Designing an antibody against an iron dependent repressor

A phenylalanine sits on a helix near the end of the target chain, with glutamates for neighbours. What should an antibody offer a surface that is both greasy and charged? The target is the N-terminal DNA binding domain of an iron dependent repressor from Eggerthellaceae, and the binder is an antibody Fv.

Target sequence: MRRALAEHAEDMLRYMLDNSDDVRRIVVGRKKLVRDLQMNPTTVSVVLGYLKELGLVEVNGRYAENGAQLENGYTVTEAGCEFVAESPKARR

Starting design: VH: EVQLVQSGAEVKKPGSSVKVSCKASGGSKKLLIISWVRQAPGQGLEWMGAIIFHRGKPNYAQKFQGRVTITADESTSTAYMELSSLRSEDTAVYYCARIVATIEALAYWGQGTLVTVSS VL: NFMLTQPHSVSESPGKTVTISCTRSSGSDIDYVFQWYQQRPGSAPTTVIYEDTKRHSGVPDRFSGSIDSSSNSASLTISGLKTEDEADYYCQSDDYLLRVWVFGGGTKLTVL

Predicted starting complex, target first:
């Protein structure tokens, strides 16, 4: 059965919340998201874009002292928490 | 129950602007998105743009970029659509439609606002 | 970035079944969902089907939605046609670039 983009977004947000620290921040690379969520890389990129555009996560670029880009940090926003809380399928 | 009430019909001259309001009530007040859709006489539905209330961020159809401004007042759950530099082909019924960003693609529609542009 | 194509019109007799198609011209690997709206003359659109197959509250079960992922298409099927079903029907889907709605051109259903 096909899955709506919003259902994929819920899965990724739950993953981020479940694996985040006490300020809802997680550092995770795309390869780990692909593996742990069982989403292909194109789907991961689309869902990340969806989460950023709706303001459900904030994306924090991270850089080493030599300027090399590190894996992104993500913070689930208050709106992201509301998204998960409002989901009828995921709330019990 | 979810309800969207739009402002009343308007008659405008070419070159002027129109601002239509859409007040959402009932249902969740969190994560609201209001979409704007118009329909010229005898024509189909045409998406104009939308606004994400909690971000205050509008997104516009390319056709209307530069002429349309969509805003929201989260405290009153009201969205506004302003279309400038009106032409006769802008004569249409303007609808708002409401969804919650996070739950379902279920849209609720306003009653429509007729805007007539005539010289 | 995509278009939705519907037949311009369909007609059928009362009591029969009609199917209205909606085909997406192209798309990403993400399966976006389809909505169906009914618009009676002089009235605002109302939601009939959302998320491919789900009926909105109050919509009779003789209305059903289906999809064919292999052809990037959706269908609205109305069985037991009644004269009150005479209306314009629009399919709609979202572009994943955020609440960008794409409508089909609409299908005028005539019940003869």

Every structure and binding effect here comes from computation, not measurement. Binder residues are marked heavy or light, and all others belong to the target. Numbering runs sequentially along each chain and follows no antibody scheme.

1. Are heavy T102P and light L98S expected to increase affinity for the target? No, a decrease is expected, so the starting design stays. Heavy Thr102, in CDR-H3, rests against the target's Phe83, whereas proline only grazes that ring, Tyr50 and Leu54. In CDR-L3, light Leu98 lies against Tyr50, and serine finds no lasting partner. The pose shifts, and although heavy Ile103 now meets Phe83, that apparently does not repay the looser fit against both rings.

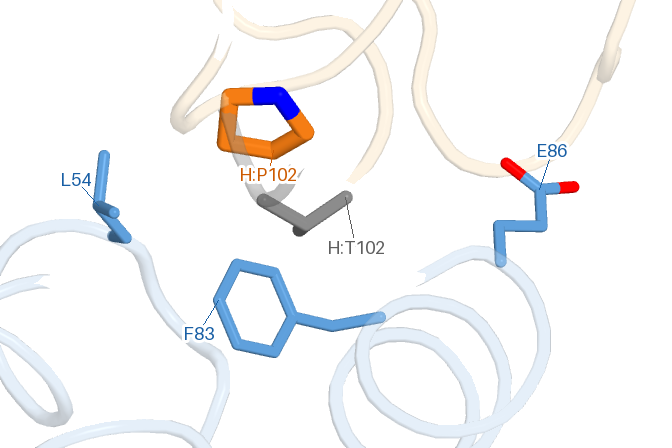
Heavy T102P is shown with the old side chain in gray, the new one in orange, and target Leu54, Phe83 and Glu86 in blue. Throughout, dashed lines are the polar contacts of just the one model drawn; the text goes by what most predictions agree on, which may be fewer bonds.

2. Does the binder hold the target better with heavy E104Y and light F34Y? Yes, it is predicted to, and both edits carry forward. The old residues only skim the target, heavy Glu104 at Pro88 and light Phe34 at Arg2, and neither tyrosine makes a steady contact. The pose moves, however: heavy Lys30 reaches Glu78, heavy His54 meets Gly55, and light Asp29 gains a backbone hydrogen bond with Arg3. Light Arg24 also leaves the like-charged Arg2, while contacts from heavy Leu31 to Ala79 and light Ile30 to Val46 lapse. The benefit may therefore be indirect.

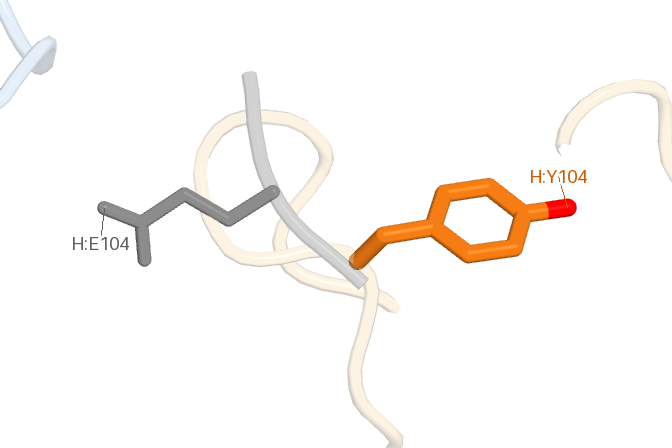
Heavy E104Y is shown with the old binder laid onto the new pose and no target residue near enough to draw.

3. Where does the heavy A101F design land relative to the running best? Below it, by prediction. Heavy Ala101 touches Phe83, and phenylalanine reaches Leu54 as well. But heavy Arg55 stops leaning on Glu53, and heavy Thr102 loses Ser87. A large, rigid ring here may gain its contact by crowding its neighbours.

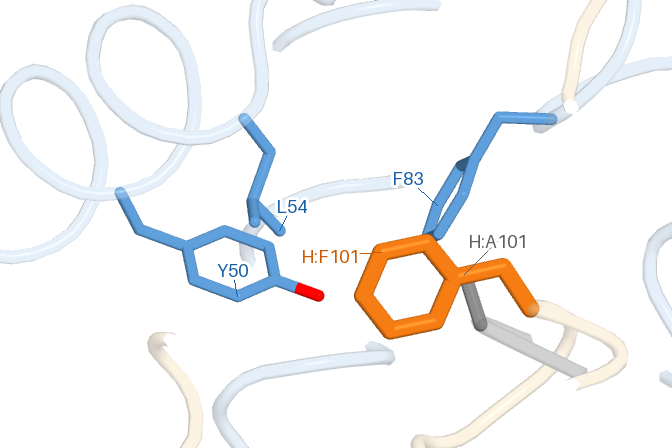
Heavy A101F is shown with target Tyr50, Leu54 and Phe83.

4. Would you class heavy S28R with light D95Y as affinity-enhancing, affinity-reducing or neutral? Affinity-reducing, as modelled. In CDR-H1, arginine keeps the serine's contact with Glu82 and adds a salt bridge to Glu86, while light Tyr95 loses the aspartate's faint touch on Arg2. Heavy Leu31 rearranges its contacts, and light Asp29 and light Ile67 both let go of Arg3. Those losses may outweigh the new bridge, though we cannot tell which edit is responsible.

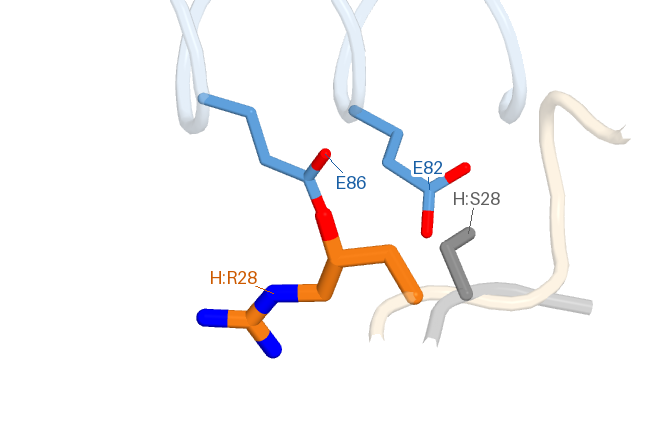
Heavy S28R is shown with target Glu82 and Glu86.

5. Should we expect heavy A101L and heavy T102Q to raise affinity? Yes, an increase is expected, and both join the running best. Heavy Leu101 spans Leu54 and Phe83, where alanine meets only the latter. Heavy Gln102 keeps the threonine's contacts with Phe83, Glu86 and Ser87, adds Pro88, and hydrogen bonds to the Phe83 backbone. Leucine plausibly fits this hydrophobic patch more easily than phenylalanine, while glutamine has the reach to bring an amide to the main chain. The gain belongs to the pair.

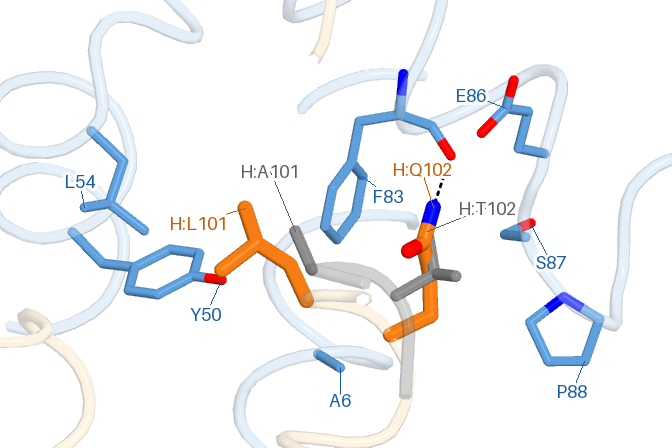
Heavy A101L and T102Q are shown with target residues including Leu54, Phe83, Ser87 and Pro88.

6. Is binding better with heavy L101S and light D52L? No, it is predicted to be far worse. Serine removes the hydrocarbon that lies across Leu54 and Phe83, and leucine in CDR-L2 removes the charge with which light Asp52 pairs with Arg3. Either loss could matter, but this design yields no reliable pose from which to read new contacts.

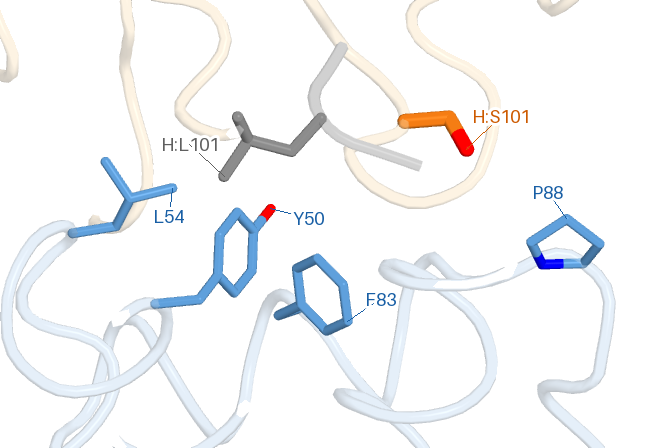
Heavy L101S is laid onto the earlier design's pose beside target Tyr50, Leu54, Phe83 and Pro88.

7. Where do heavy K30L and heavy R55L put the design relative to the running best? On par in the prediction, so the pair is not adopted. Heavy Leu30 still touches Glu82 but gives up the lysine's salt bridge to Glu78. In CDR-H2, heavy Leu55 stays against Leu54 and Gly55 without the arginine's hydrogen bonds to the Lys52 and Glu53 backbone. Either these polar contacts are worth little, or the edits offset each other.

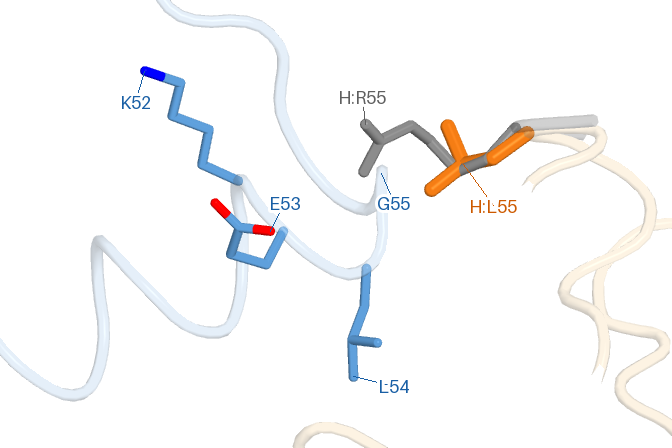
Heavy R55L is shown with target Lys52, Glu53, Leu54 and Gly55.

8. Is heavy Y104I affinity-enhancing, affinity-reducing or neutral? It is computed to be neutral, and tyrosine stays. In the running best, heavy Tyr104 only brushes Tyr50, and isoleucine has no persistent contact at all. There seems to be little here to lose.

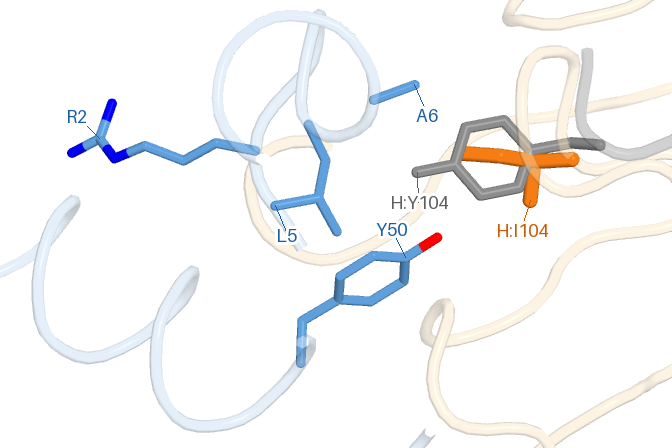
Heavy Y104I is shown with target Arg2, Leu5, Ala6 and Tyr50.

9. Is heavy R55L together with light D94H expected to increase affinity? Yes, a rise is expected, and this becomes the running best. Heavy Leu55 again keeps Leu54 and Gly55 while shedding the arginine's hydrogen bonds. At light position 94, neither aspartate nor histidine steadily engages the target. Elsewhere, heavy Tyr104 settles against Ala6 and heavy Ile52 leaves Leu54. These contacts do not clearly explain the gain, and because design 7 also changes heavy Lys30, that comparison cannot isolate the histidine.

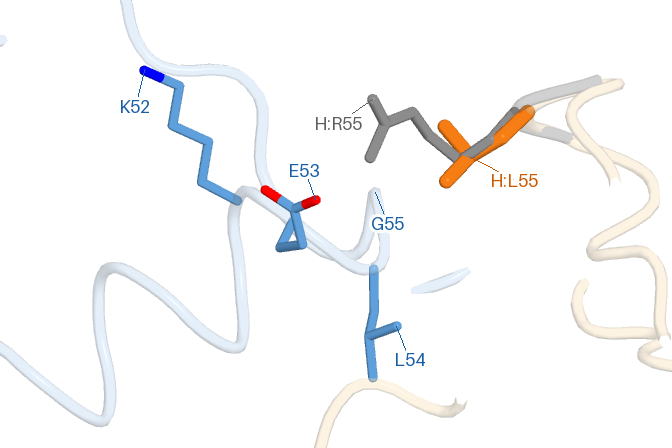
Heavy R55L is shown beside the target stretch from Lys52 to Gly55.

10. Does the antibody bind better with heavy L31F and heavy H54S? No, far worse, according to the prediction. Heavy Leu31 nestles among Ala79, Glu82 and Phe83, while heavy His54 touches Gly55 and Ala79 and hydrogen bonds to the backbone of the target's Leu54. No dependable pose emerges after the edits. We can only infer that phenylalanine may be too bulky, serine too short, or both.

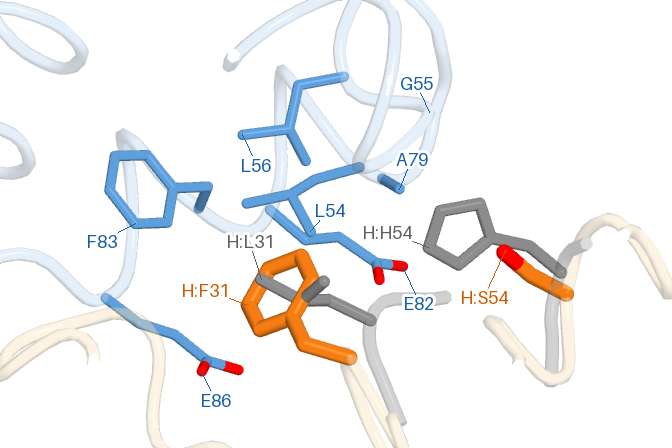
Heavy L31F and H54S are shown with target residues including Leu54, Gly55, Ala79, Glu82 and Phe83.

11. Where does heavy Y104E land against the running best? Level with it, as modelled, so tyrosine remains. The ring's contact with Ala6 and its hydrogen bond to that backbone give way to a salt bridge with Arg2, apparently an even trade. Such tolerance hints that light F34Y matters in design 2, although the surroundings have changed since then.

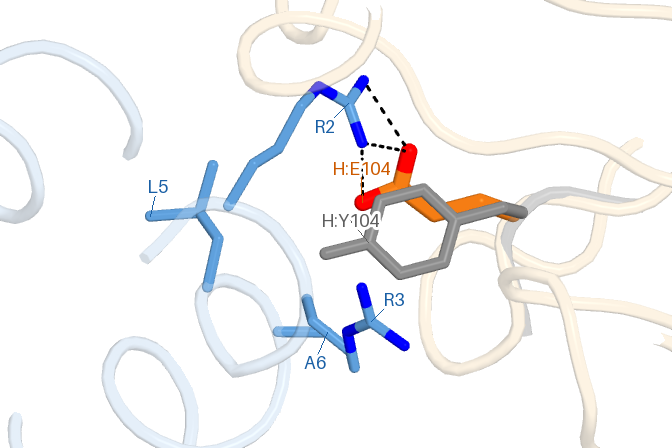
Heavy Y104E is shown with target Arg2, Arg3, Leu5 and Ala6.

12. Do light D31G and light L97S enhance affinity, reduce it or leave it alone? They are predicted to reduce it. Light Asp31, in CDR-L1, forms a salt bridge with Arg2, which glycine scarcely reaches. Light Leu97 lies against Tyr50 and Glu53, whereas serine merely skims Glu53 and Leu54. Heavy Gln102 also loses Pro88. Shortening both side chains removes a charge pair and some nonpolar contact, and either could account for the drop.

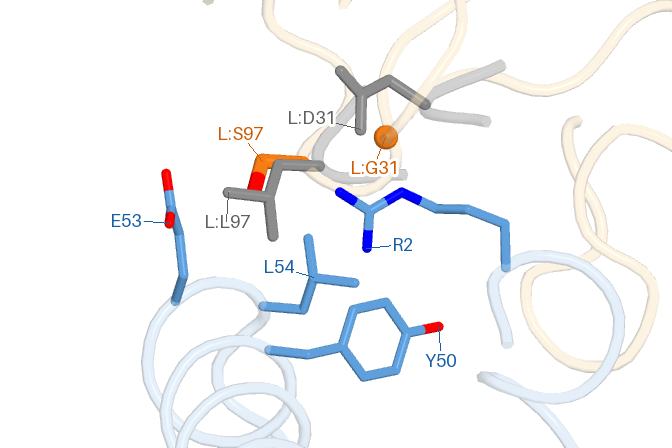
Light D31G and L97S are shown with target Arg2, Tyr50, Glu53 and Leu54.

13. Would you expect higher affinity from heavy Q102P with heavy Y104E? No, lower affinity is expected. Proline still touches Phe83, Ser87 and Pro88, but cannot donate the glutamine's hydrogen bond to the Phe83 backbone. Heavy Glu104 exchanges Ala6 for a salt bridge with Arg2 and a hydrogen bond to Tyr50. Meanwhile heavy Leu101 loses Leu54, light Tyr96 loses Tyr50, and light Arg99 loses its bridge to Glu53. Since heavy Y104E alone is neutral, suspicion falls on proline, which may also distort the loop.

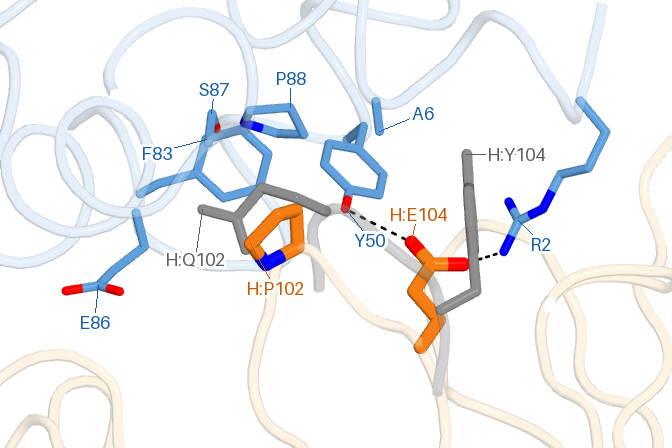
Heavy Q102P and Y104E are shown with target residues including Arg2, Ala6, Tyr50, Phe83 and Pro88.

14. Does the binder grip the target better with light R99F? Yes, better binding is predicted, and the edit is kept. This CDR-L3 position trades a salt bridge with Glu53 for a ring resting on Leu54. The design gains even though light Tyr96 and light Leu97 leave Tyr50 and heavy Leu55 leaves Gly55. Covering the leucine is probably worth more than a charge pair that must compete with water.

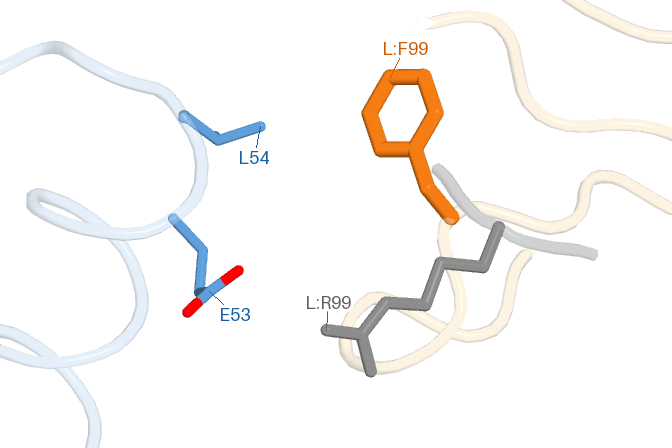
Light R99F is shown with target Glu53 and Leu54.

15. Where does a design with heavy S28R and heavy L31G stand relative to the running best? Far below it, by computation. Arginine replaces the serine's hydrogen bond to Glu82 with a salt bridge and also reaches Ala85. Glycine, however, retains only a trace of contact with Ala79, where leucine fits against Ala79, Glu82 and Phe83. Light Asp29 also loses its bridge to Arg3, and light Glu51 comes near the like-charged Glu7. The missing leucine is a likely cause, but heavy S28R appears in two losing designs and cannot be cleared.

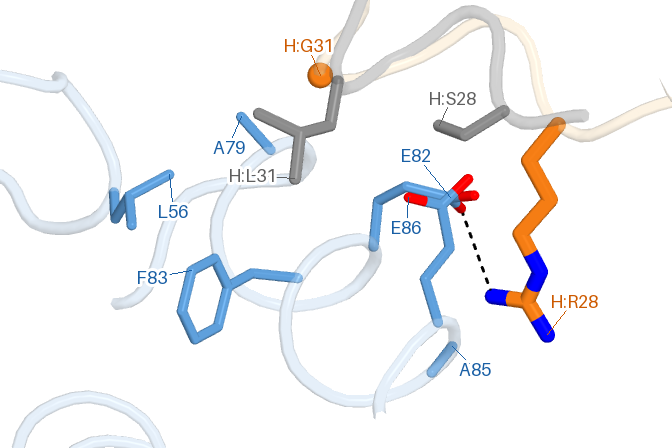
Heavy S28R and L31G are shown with target residues including Ala79, Glu82, Phe83 and Ala85.

16. How should we class heavy K30T with light D52P: enhancing, reducing or neutral? The prediction is affinity-reducing. Heavy Lys30 bridges to Glu78 and lies along Glu82, while threonine hardly reaches either. Proline abandons the bridge from light Asp52 to Arg3, and light Asp29 and light Val33 lose that arginine too. Heavy Leu31 slips off Ala79, and light Glu51 again nears Glu7. Design 7 loses the Glu78 bridge at no net cost, so the Arg3 side may matter more.

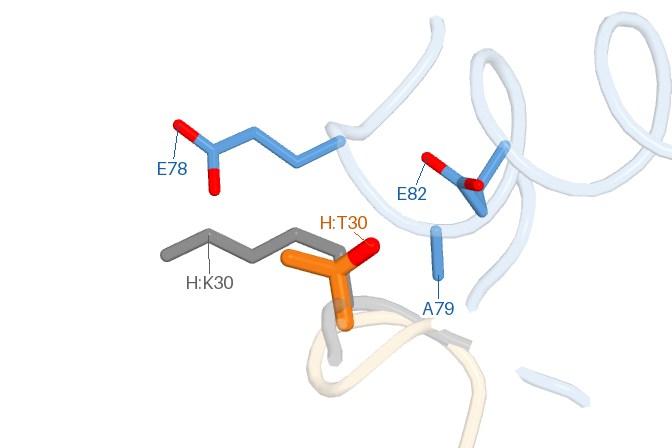
Heavy K30T is shown with target Glu78, Ala79 and Glu82.

17. Is light V33Q expected to increase affinity? No, a decrease is expected. Light Val33 sits against Met1 and Arg3 and shares a main-chain hydrogen bond with Met1. Glutamine keeps none of this and only grazes Arg2 and Ala4. Light Tyr96 regains Tyr50, but light Asp29 loses its bridge to Arg3 and light Glu51 approaches Glu7. A compact, nonpolar side chain seems to help seat the target's N-terminus.

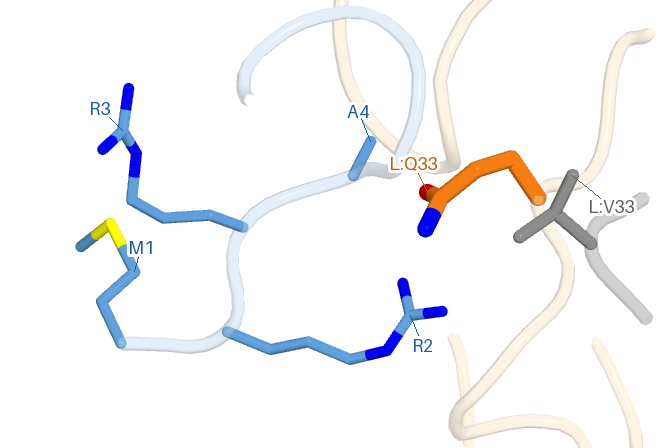
Light V33Q is shown with target Met1, Arg2, Arg3 and Ala4.

The best overall is design 14, predicted to bind far better than the start, with a confidently modelled interface. It carries heavy R55L, A101L, T102Q and E104Y, and light F34Y, D94H and R99F.

Final design: VH: EVQLVQSGAEVKKPGSSVKVSCKASGGSKKLLIISWVRQAPGQGLEWMGAIIFHLGKPNYAQKFQGRVTITADESTSTAYMELSSLRSEDTAVYYCARIVLQIYALAYWGQGTLVTVSS VL: NFMLTQPHSVSESPGKTVTISCTRSSGSDIDYVYQWYQQRPGSAPTTVIYEDTKRHSGVPDRFSGSIDSSSNSASLTISGLKTEDEADYYCQSHDYLLFVWVFGGGTKLTVL

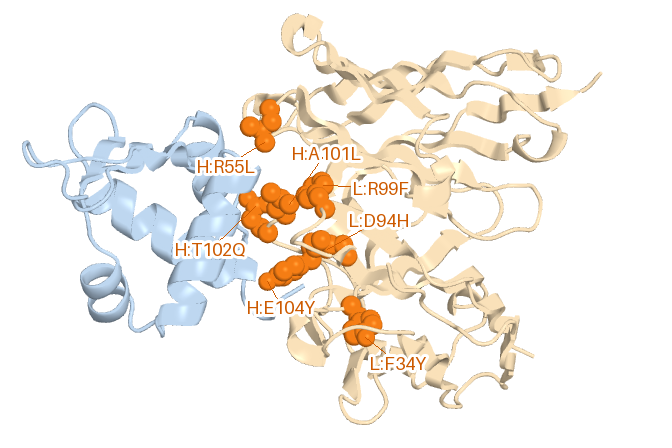
The whole final complex is shown with the target in pale blue, the binder in pale orange, and side chains that differ from the start as orange spheres.

So what does this target want? The predictions favor well-sized hydrophobic side chains over Leu54, Ala79 and Phe83: leucine at heavy 31 and heavy 101, and phenylalanine at light 99, the only gain traced to a single edit. Around that patch they favor hydrogen bonds to the target's backbone from heavy His54 and heavy Gln102, with heavy Ser28 and heavy Lys30 facing Glu82 and Glu78. At the target's N-terminus they favor aspartates at light 29 and light 52 for Arg3, and a compact light Val33 in a loop that pairs its backbone with Met1 and Arg2. Heavy 104 is permissive, accepting tyrosine, isoleucine or glutamate.

The predictions disfavor phenylalanine at heavy 101, proline at heavy 102 and glutamine at light 33. On the evidence of paired edits, they also disfavor cutting interface leucines down to serine or glycine, and stripping away the aspartates that face Arg2 and Arg3. An added salt bridge is no guarantee of better predicted binding here.